# Questions and Answers on a Nanobody Interface

The surface at issue is a greasy stretch of helix beside the edge of some strands, with acidic residues scattered around it. It belongs to a DUF3006 domain-containing protein from Clostridium, and the binder covering it is a nanobody. Everything said here about structure or binding comes from computation, not from measurement.

Target sequence: MRRSYIVDRIEGSFAVCEEEDGTMENISLEKIKGDIRDGVILLETCKGYFRVDEEKTREREKEVQDFMKGMWSDEE

Starting nanobody sequence: QVQLQESGGGLVQPGGSLRLSCAASGRSVNLDIVSWFRQAPGKEREFVAVASFLYGLVFYADSVQGRFTVSRDDAKNTVYLQMNSLKPEDTAVYYCAILDLPLGSEPKIYWGQGTQVTVSS

Co-folded model of the target and the binder:
């Protein structure tokens, strides 16, 4: 199973990323293929190399929106 | 160590305004869901507002819609709650919370200590 990351921000030559367990790691931009921006999902393609997964990025946005809709209970 | 520091509470007259701040340290809140809750004496904690600034999503409780606004500092680690047209029923301790939703583990919630808002003439 390949690891996934979410980009928190870009600092210089690194993407500062959140790993699946919530810890932060820096990934060199030269190791990432695709359109790197805040909030994109990175998929490890082989050891130490990554690509932006646009489909999973769109899926993540929907998941966050759905979670936010479940946080409040005015409809109760 | 993640900490949230709330400030900006106080005593105001009905119709007045206050701006609450929630300063985060120990993590960036860029990816987080940020929310405000309040609790009046003898009542359960109630939802006020929730936002994801990354996705441009903001929702408010009906009781504050149109009067309260959530925003973020350009530095992106401080969140604000602008409260306008305040009423006595807005009197409560206001809490900020941030929610980290990691891709592969349980959500984590961090709470602030609360700041008192009192609306009285």
């Amino acid at each position: 199973m390949r690891r996934s990351y979410i980009v928190d921000r870009i600092e210089g030559s690194f993407a500062v990323c959140e790993e699946e367990d919530g810890t932060m790691e820096n990934i060199s931009l030269e190791k990432i293929k695709g359109d790197i921006r805040d909030g994109v999902i990175l998929l490890e393609t082989c050891k130490g190399y990554f690509r932006v997964d646009e489909e999973k990025t769109r899926e993540r946005e929907k998941e966050v929106q759905d979670f936010m809709k479940g946080m409040w209970s005015d409809e109760e | 160590q993640v900490q949230l520091q709330e400030s900006g509470g106080g005593l105001v007259q009905p119709g007045g305004s206050l701006r609450l701040s929630c300063a985060a340290s120990g993590r960036s809140v860029n990816l987080d869901i940020v929310s405000w809750f309040r609790q009046a004496p003898g009542k359960e904690r109630e939802f006020v507002a929730v936002a994801s600034f990354l996705y441009g999503l903001v929702f408010y409780a009906d009781s504050v819609q149109g009067r309260f606004t959530v925003s973020r500092d350009d530095a992106k680690n401080t969140v604000y709650l602008q409260m306008n047209s305040l009423k006595p029923e807005d009197t409560a301790v206001y809490y900020c919370a941030i929610l980290d939703l990691p891709l592969g583990s349980e959500p984590k919630i961090y709470w602030g200590q609360g700041t008192q808002v009192t609306v009285s003439s």

Numbering runs sequentially along each chain. On the target, V64, F67, M68, M71 and W72 form the greasy helix face, with R60, E61 and Q65 alongside; D8, E18, E20 and D38 supply negative charge near the strands. On the binder, CDR1 (R27, S28, N30, L31, I33) meets mainly the strand side. CDR2 (V50 to F59) lies along the helix, and CDR3 (L99 to S105) reaches between the two.

## 1. L99V/D100G/G104F

Q: In CDR3, L99 packs against target F67 and M71, D100 sits near the like-charged E18, and G104 shares a backbone-backbone H-bond with E20. What does this triple variant do?

A: Predicted affinity is essentially unchanged, so the running best stays as it was. V99 keeps both partners, G100 touches nothing steadily, and F104 trades the backbone bond for packing on S4 and E20. Losses and gains may roughly cancel.

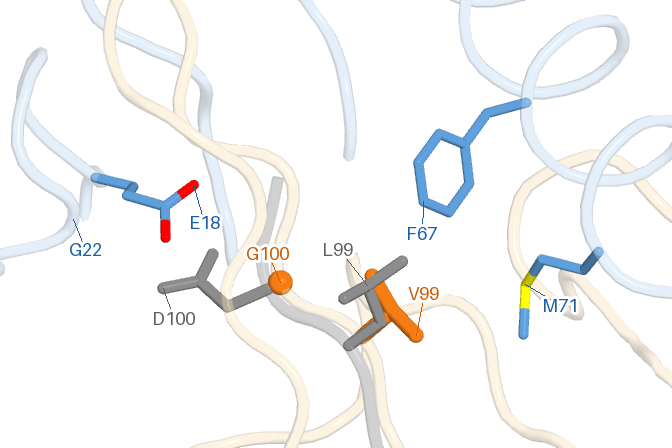
Close-up of L99V and D100G with target residues E18, G22, F67 and M71; the old side chains are gray, the new ones orange and the target's residues blue. These views use one predicted model apiece and draw its polar contacts as dashes; the text goes by what most predictions agree on, which may be fewer bonds.

## 2. R27K

Q: R27, in CDR1, forms a salt bridge with target E18. How does lysine compare?

A: The modelled interaction stays about as strong, and R27 is kept. K27 makes no steady contact, yet it carries the same positive charge, which may still suit the acidic surroundings.

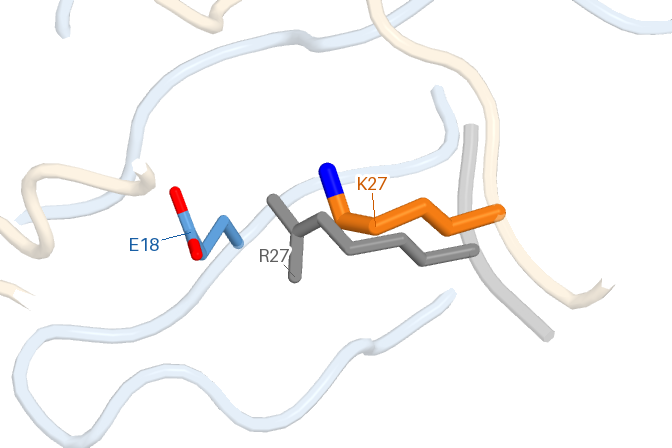
Close-up of R27K with target residue E18.

## 3. D100E

Q: D100, in CDR3, places a negative charge near target E18. What follows from a longer acid?

A: Binding is predicted to be neither improved nor impaired to any real degree, and D100 remains. E100 still faces E18 with like charge, while P102 loses G22 and S105 loses its H-bond to the backbone of E20. The unchanged charge may explain why little is gained.

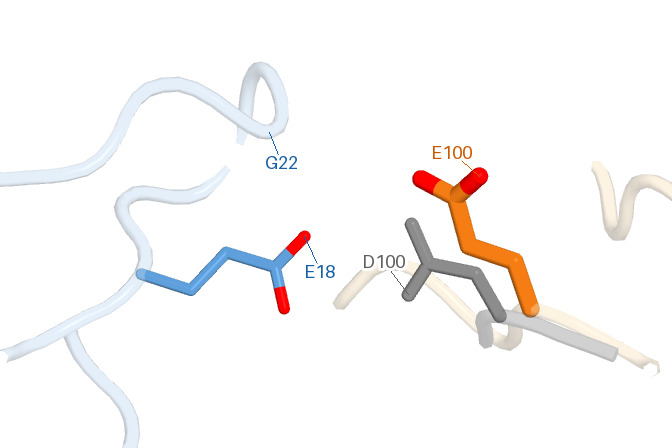
Close-up of D100E with target residues E18 and G22.

## 4. L57R/P102L/P107T

Q: L57, in CDR2, packs on target Q65 and M68; in CDR3, P102 packs on G22 and P107 makes only slight contact with F67. What happens when all three change?

A: The modelled interaction gets stronger, and all three mutations join the running best. R57 forms a salt bridge with E61 and an H-bond to Q65 while keeping its packing. L102 packs on D21, T107 changes little, and S105 loses its bond to E20. Arginine's charge plausibly suits acidic E61, but the mutations' shares can't be separated.

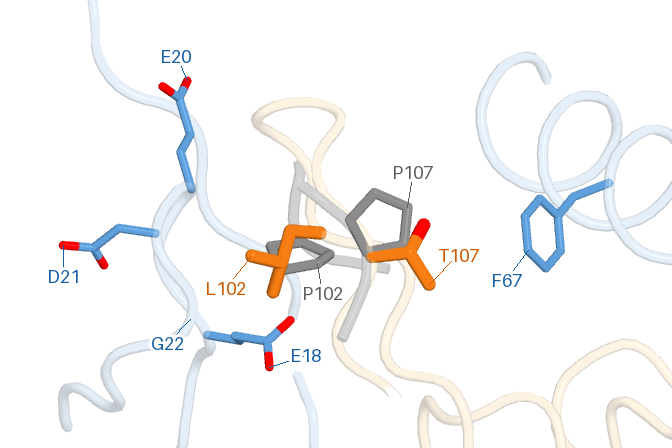
Close-up of P102L and P107T with target residues E18, E20, D21, G22 and F67.

## 5. L101I

Q: L101, in CDR3, makes a backbone H-bond to target R60 and packs on V64 and F67. Can isoleucine, equally greasy, stand in?

A: This variant is predicted to impair binding, so L101 stays. I101 keeps the backbone bond and F67 and gains packing on R60, but loses V64. The different branching of its side chain probably fits the helix less well.

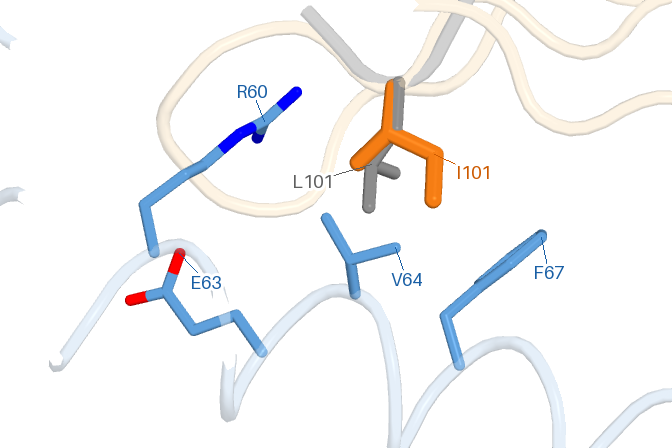
Close-up of L101I with target residues R60, E63, V64 and F67.

## 6. L54N/Y55H/L101P

Q: In CDR2, L54 packs on target D38 and G39, and Y55 on E61 and V64; in CDR3, L101 holds R60, V64 and F67. What does changing all three do?

A: Predicted affinity decreases sharply, and none of the mutations is kept. The model settles on no reliable arrangement, so new contacts can't be read. Proline's rigidity may disturb the loop at 101, though any of the three could be to blame.

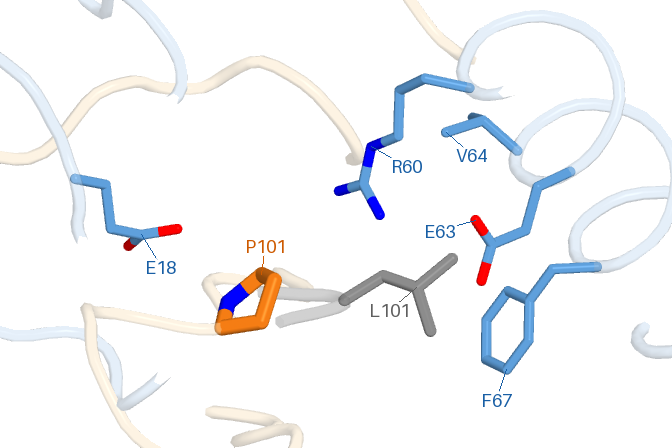
Close-up of L101P, with the variant laid onto the earlier design's pose, and target residues E18, R60, E63, V64 and F67.

## 7. F59W/L103Y/G104S

Q: F59, in CDR2, packs on target M68, K69 and W72. In CDR3, L103 touches S4, Y5, I6, E20, I41 and R60, and G104 has its backbone bond with E20. What does the variant change?

A: The modelled interaction gets much weaker, and the running best stands. W59 keeps its partners and adds Q65, but Y103 retains only I6 and E20 from its old set, adding E18 and E19, and S104 has no steady contact. Tyrosine's polar hydroxyl may suit leucine's site poorly, though the mutations came together.

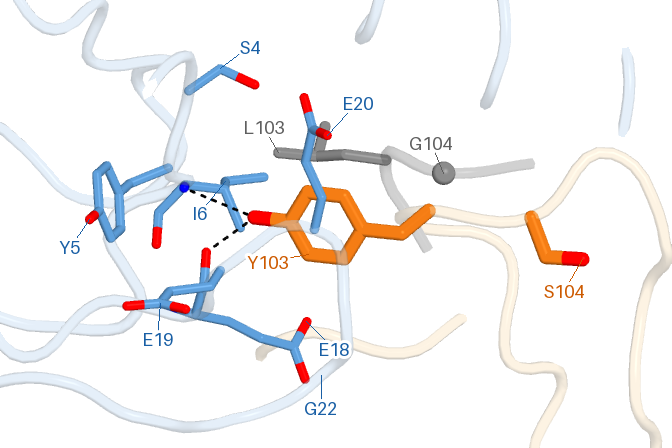
Close-up of L103Y and G104S with target residues S4, Y5, I6, E18, E19, E20 and G22.

## 8. R27P/S52D/Y55M

Q: R27 pairs with target E18; in CDR2, S52 packs on M68 and Y55 on E61 and V64. What do these replacements do?

A: The variant is predicted to impair binding severely and is dropped. With no dependable placement from the model, contacts can't be compared. One possible factor is the charge D52 would bring to greasy M68, but the set doesn't isolate it.

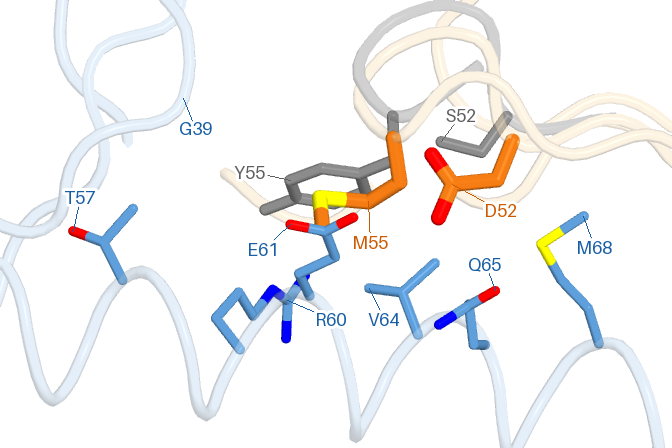
Close-up of Y55M and S52D, with the variant laid onto the earlier design's pose, and target residues including G39, R60, E61, V64, Q65 and M68.

## 9. N30G/Y55L/L101K

Q: N30, in CDR1, H-bonds to target D38 and the backbone of D8; Y55 packs on E61 and V64; L101 holds R60, V64 and F67. How does this combination fare?

A: Predicted affinity falls by a large margin, leaving the running best in place. Again the modelled arrangement is too uncertain to read. Glycine has no side chain to replace N30's H-bonds, which may contribute alongside the other two changes.

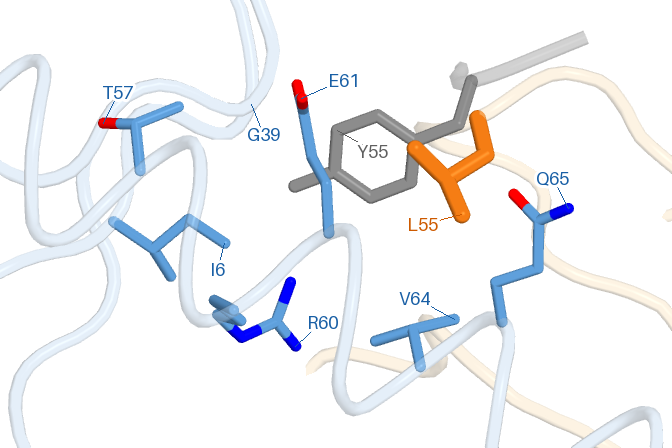
Close-up of Y55L with target residues including I6, G39, R60, E61, V64 and Q65.

## 10. G104M

Q: G104 shares a backbone-backbone H-bond with target E20. What does a long, greasy side chain do here?

A: The modelled interaction gets weaker, and G104 is retained. M104 packs on V64 and F67, but the bond with E20 disappears and L103 loses I6. The new greasy contact probably doesn't repay those losses.

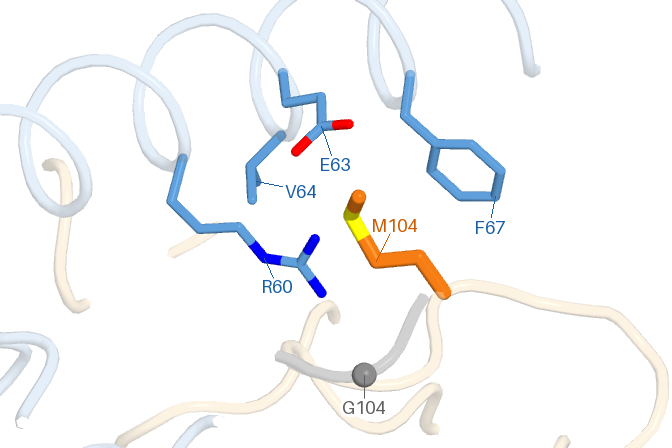
Close-up of G104M, with the old binder laid onto the new pose, and target residues R60, E63, V64 and F67.

## 11. I33L/R57T/L99G

Q: I33, in CDR1, packs on target V64, F67 and M68; R57 holds E61, Q65 and M68; L99 packs on F67 and M71. What does the triple change do?

A: Binding is predicted to be far poorer, so all three residues stay. L33 keeps every partner, T57 keeps only M68, and G99 touches nothing steadily. Contacts from N30 to D38, L102 to D21 and L103 to R60 also go. Glycine's missing side chain likely leaves greasy surface uncovered, but R57T may matter too.

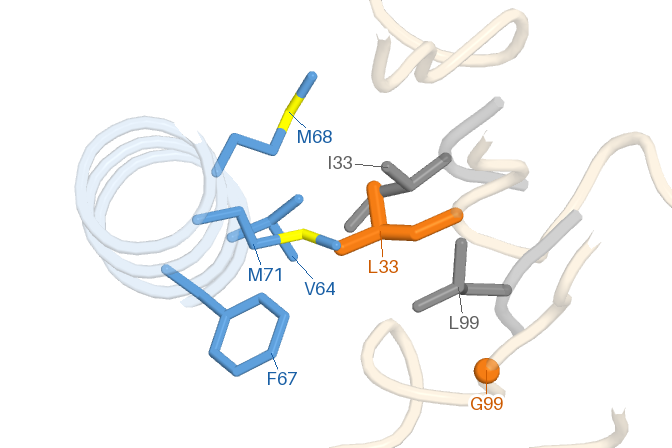
Close-up of I33L and L99G with target residues V64, F67, M68 and M71.

## 12. V58G

Q: V58, in CDR2, has no steady contact with the target. Can a mutation there matter?

A: Yes: predicted affinity increases, and V58G is carried forward. G58 touches nothing either, but Y55 now H-bonds to the backbone of G39 and packs on G39 and R60. In exchange, L54 loses G39 and R57 loses its packing on Q65 and M68. Small, flexible glycine may let its neighbor Y55 settle better.

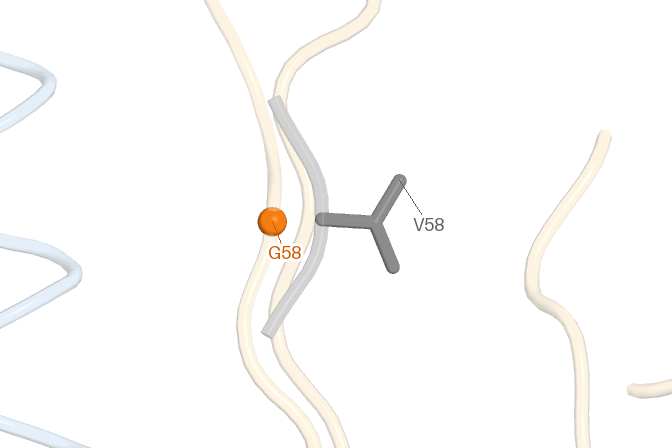
Close-up of V58G; no target residue is close enough to be drawn.

## 13. L99W/D100V/I109M

Q: L99 packs on target F67 and M71, D100 sits near like-charged E18, and I109, also in CDR3, makes no steady contact. What does this variant do?

A: It is predicted to improve binding, and all three mutations enter the running best. W99 keeps the same partners; V100 and M109 have none. F47 gains M71, Y55 gains a backbone H-bond to Q65, and L101 loses V64. Tryptophan's larger aromatic surface may help, though the credit can't be divided.

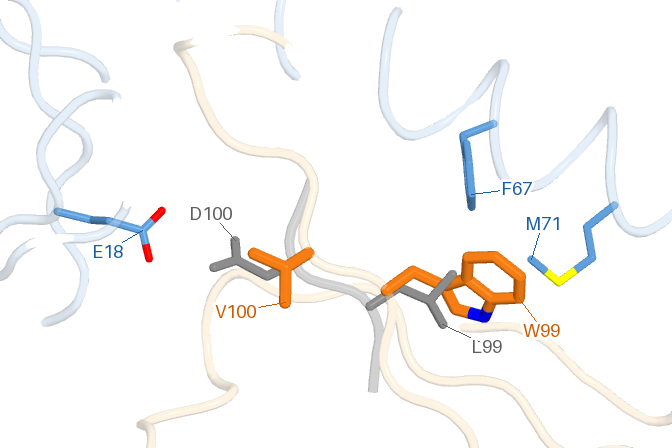
Close-up of L99W and D100V with target residues E18, F67 and M71.

## 14. L54H/L101P/L102V

Q: L54 now packs on target D38, L101 holds R60, E63 and F67, and L102 packs on D21. What if all three change?

A: The modelled interaction weakens greatly, and the variant is set aside. H54 H-bonds to the backbone of D8 and packs on D8 and G39, but P101 makes only slight contact with E20 and V102 has none. R27, S28 and N30 lose their bonds to E18, D8 and the backbone of D8. Proline's rigidity may again disturb the loop, without being proven the cause.

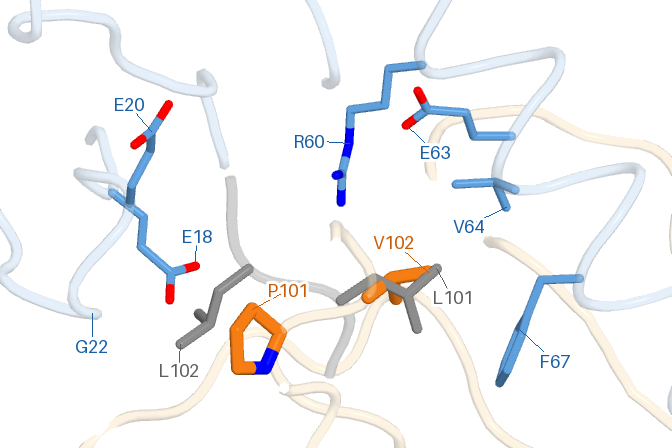
Close-up of L101P and L102V with target residues E18, E20, G22, R60, E63, V64 and F67.

## 15. L31F

Q: L31, in CDR1, packs on target I6, D8 and E18. What does a larger, aromatic side chain do?

A: Predicted affinity drops steeply, and L31 stays. F31 packs on exactly the same residues, so the contacts don't explain the result; its extra bulk may simply fit badly.

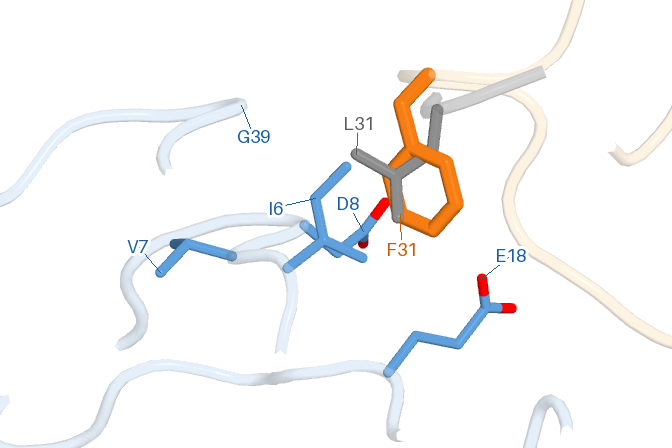
Close-up of L31F with target residues I6, V7, D8, E18 and G39.

## 16. L31R/G56K/W99Y

Q: L31 packs on target I6, D8 and E18; G56, in CDR2, lies loosely near E61, Q65 and M68; W99 packs on F67 and M71. What does this variant do?

A: It is predicted to impair binding strongly, so nothing is carried forward. R31 gains a salt bridge with E18 but faces like-charged R60. K56 has no steady contact, and Y99 keeps W99's partners. S28 loses D8, while Y55 and R57 lose their backbone bonds to Q65. Repulsion from R60 may offset the new salt bridge, though the changes are not separable.

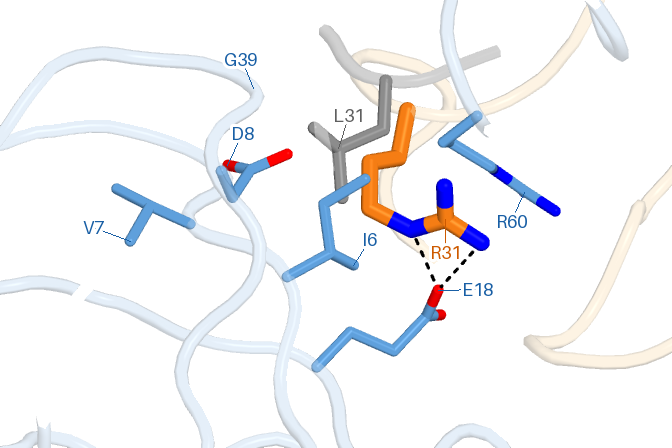
Close-up of L31R with target residues I6, V7, D8, E18, G39 and R60.

## 17. S28K/Y55Q/L103N

Q: S28, in CDR1, H-bonds to target D8; Y55 engages G39, R60, E61, V64 and Q65; L103 packs on S4, Y5, I6, E20 and I41. What do these three mutations do?

A: The modelled interaction becomes far weaker, and the running best holds. K28 sits only loosely by D8 and R9. Q55 H-bonds to Q65 and the backbone of E61 but loses G39 and R60, and N103 keeps E20 alone. Small, polar asparagine is probably a poor substitute for greasy leucine, though not necessarily the only fault.

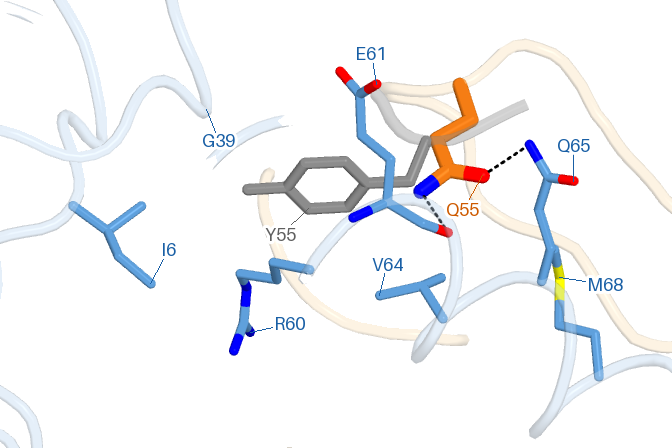
Close-up of Y55Q with target residues I6, G39, R60, E61, V64, Q65 and M68.

## 18. R27N

Q: R27 still forms its salt bridge with target E18. What does a neutral, polar residue do?

A: Predicted affinity decreases by a wide margin, and R27 remains. N27 has no steady contact; S28 loses D8, and N30 loses both D8 and D38. L54 gains D8 and G39, and K76 packs on R9. Losing the positive charge is a likely reason, since R27K kept it and cost little, albeit in an earlier background.

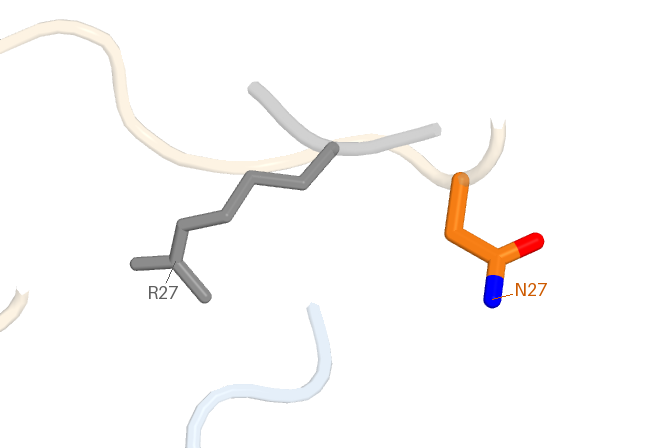
Close-up of R27N, with the old binder laid onto the new pose; no target residue is close enough to be drawn.

## 19. S35P/S52T/Y55E

Q: S35, in CDR1, comes only loosely near target M71, S52 packs on M68, and Y55 engages G39, R60, E61, V64 and Q65. What does the combination do?

A: Binding is predicted to suffer badly, and the running best is unchanged. The whole pose shifts: T52 keeps M68, but P35 and E55 have no steady contact. N30 loses the backbone of D8, and L31 swaps I6 for D38. A negative charge at 55, close to acidic E61, may be unfavorable, but the other mutations can't be excluded.

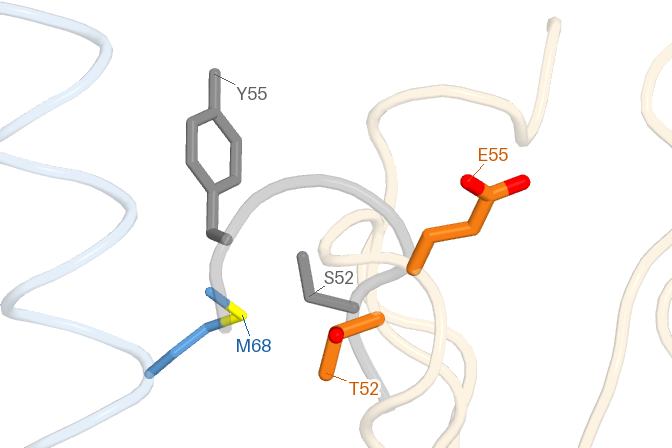
Close-up of Y55E and S52T, with the old binder laid onto the new pose, and target residue M68.

## What this target wants from a binder

The overall best is the design reached with L99W/D100V/I109M, which also carries L57R, P102L, P107T and V58G. Its modelled interaction is far stronger than the starting design's.

Final nanobody sequence: QVQLQESGGGLVQPGGSLRLSCAASGRSVNLDIVSWFRQAPGKEREFVAVASFLYGRGFYADSVQGRFTVSRDDAKNTVYLQMNSLKPEDTAVYYCAIWVLLLGSETKMYWGQGTQVTVSS

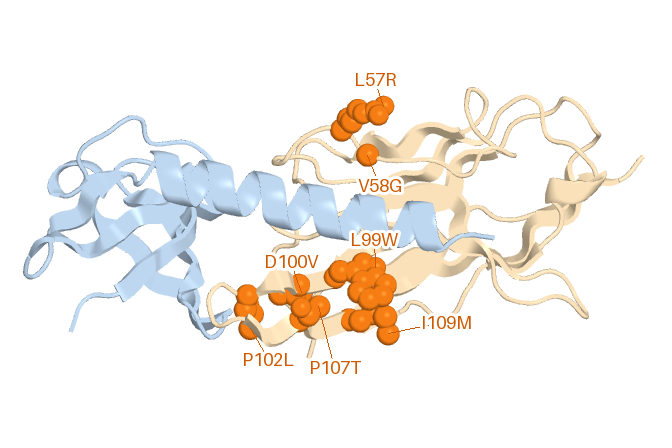
The whole final complex, with the target pale blue, the binder pale orange and the side chains that differ from the start shown as orange spheres.

The predictions favor greasy side chains against the helix face of V64, F67, M68 and M71. At 101, leucine is preferred to isoleucine, and the sets containing proline or lysine fared far worse. At 99, tryptophan came with a gain and glycine with a large loss, but tyrosine also sat in a losing set, so aromaticity alone is no guarantee. L103 looks worth keeping at the strand edge, although its replacements were never tested alone.

Near E18, a positive charge at 27 is favored: lysine was tolerated, asparagine was not. At 31, leucine is the safe choice, since even phenylalanine was costly. Y55 bridges the helix and G39, and every set that replaced it did far worse, though always in company. Glycine at 58 helped by itself, without touching the target. Glycine at 104 is preferable to methionine, while phenylalanine passed without cost in a set.

The predictions advise against proline at 101 and against removing the charge at 27. They also suggest caution with any mutation that swaps a well-packed greasy residue for a polar one.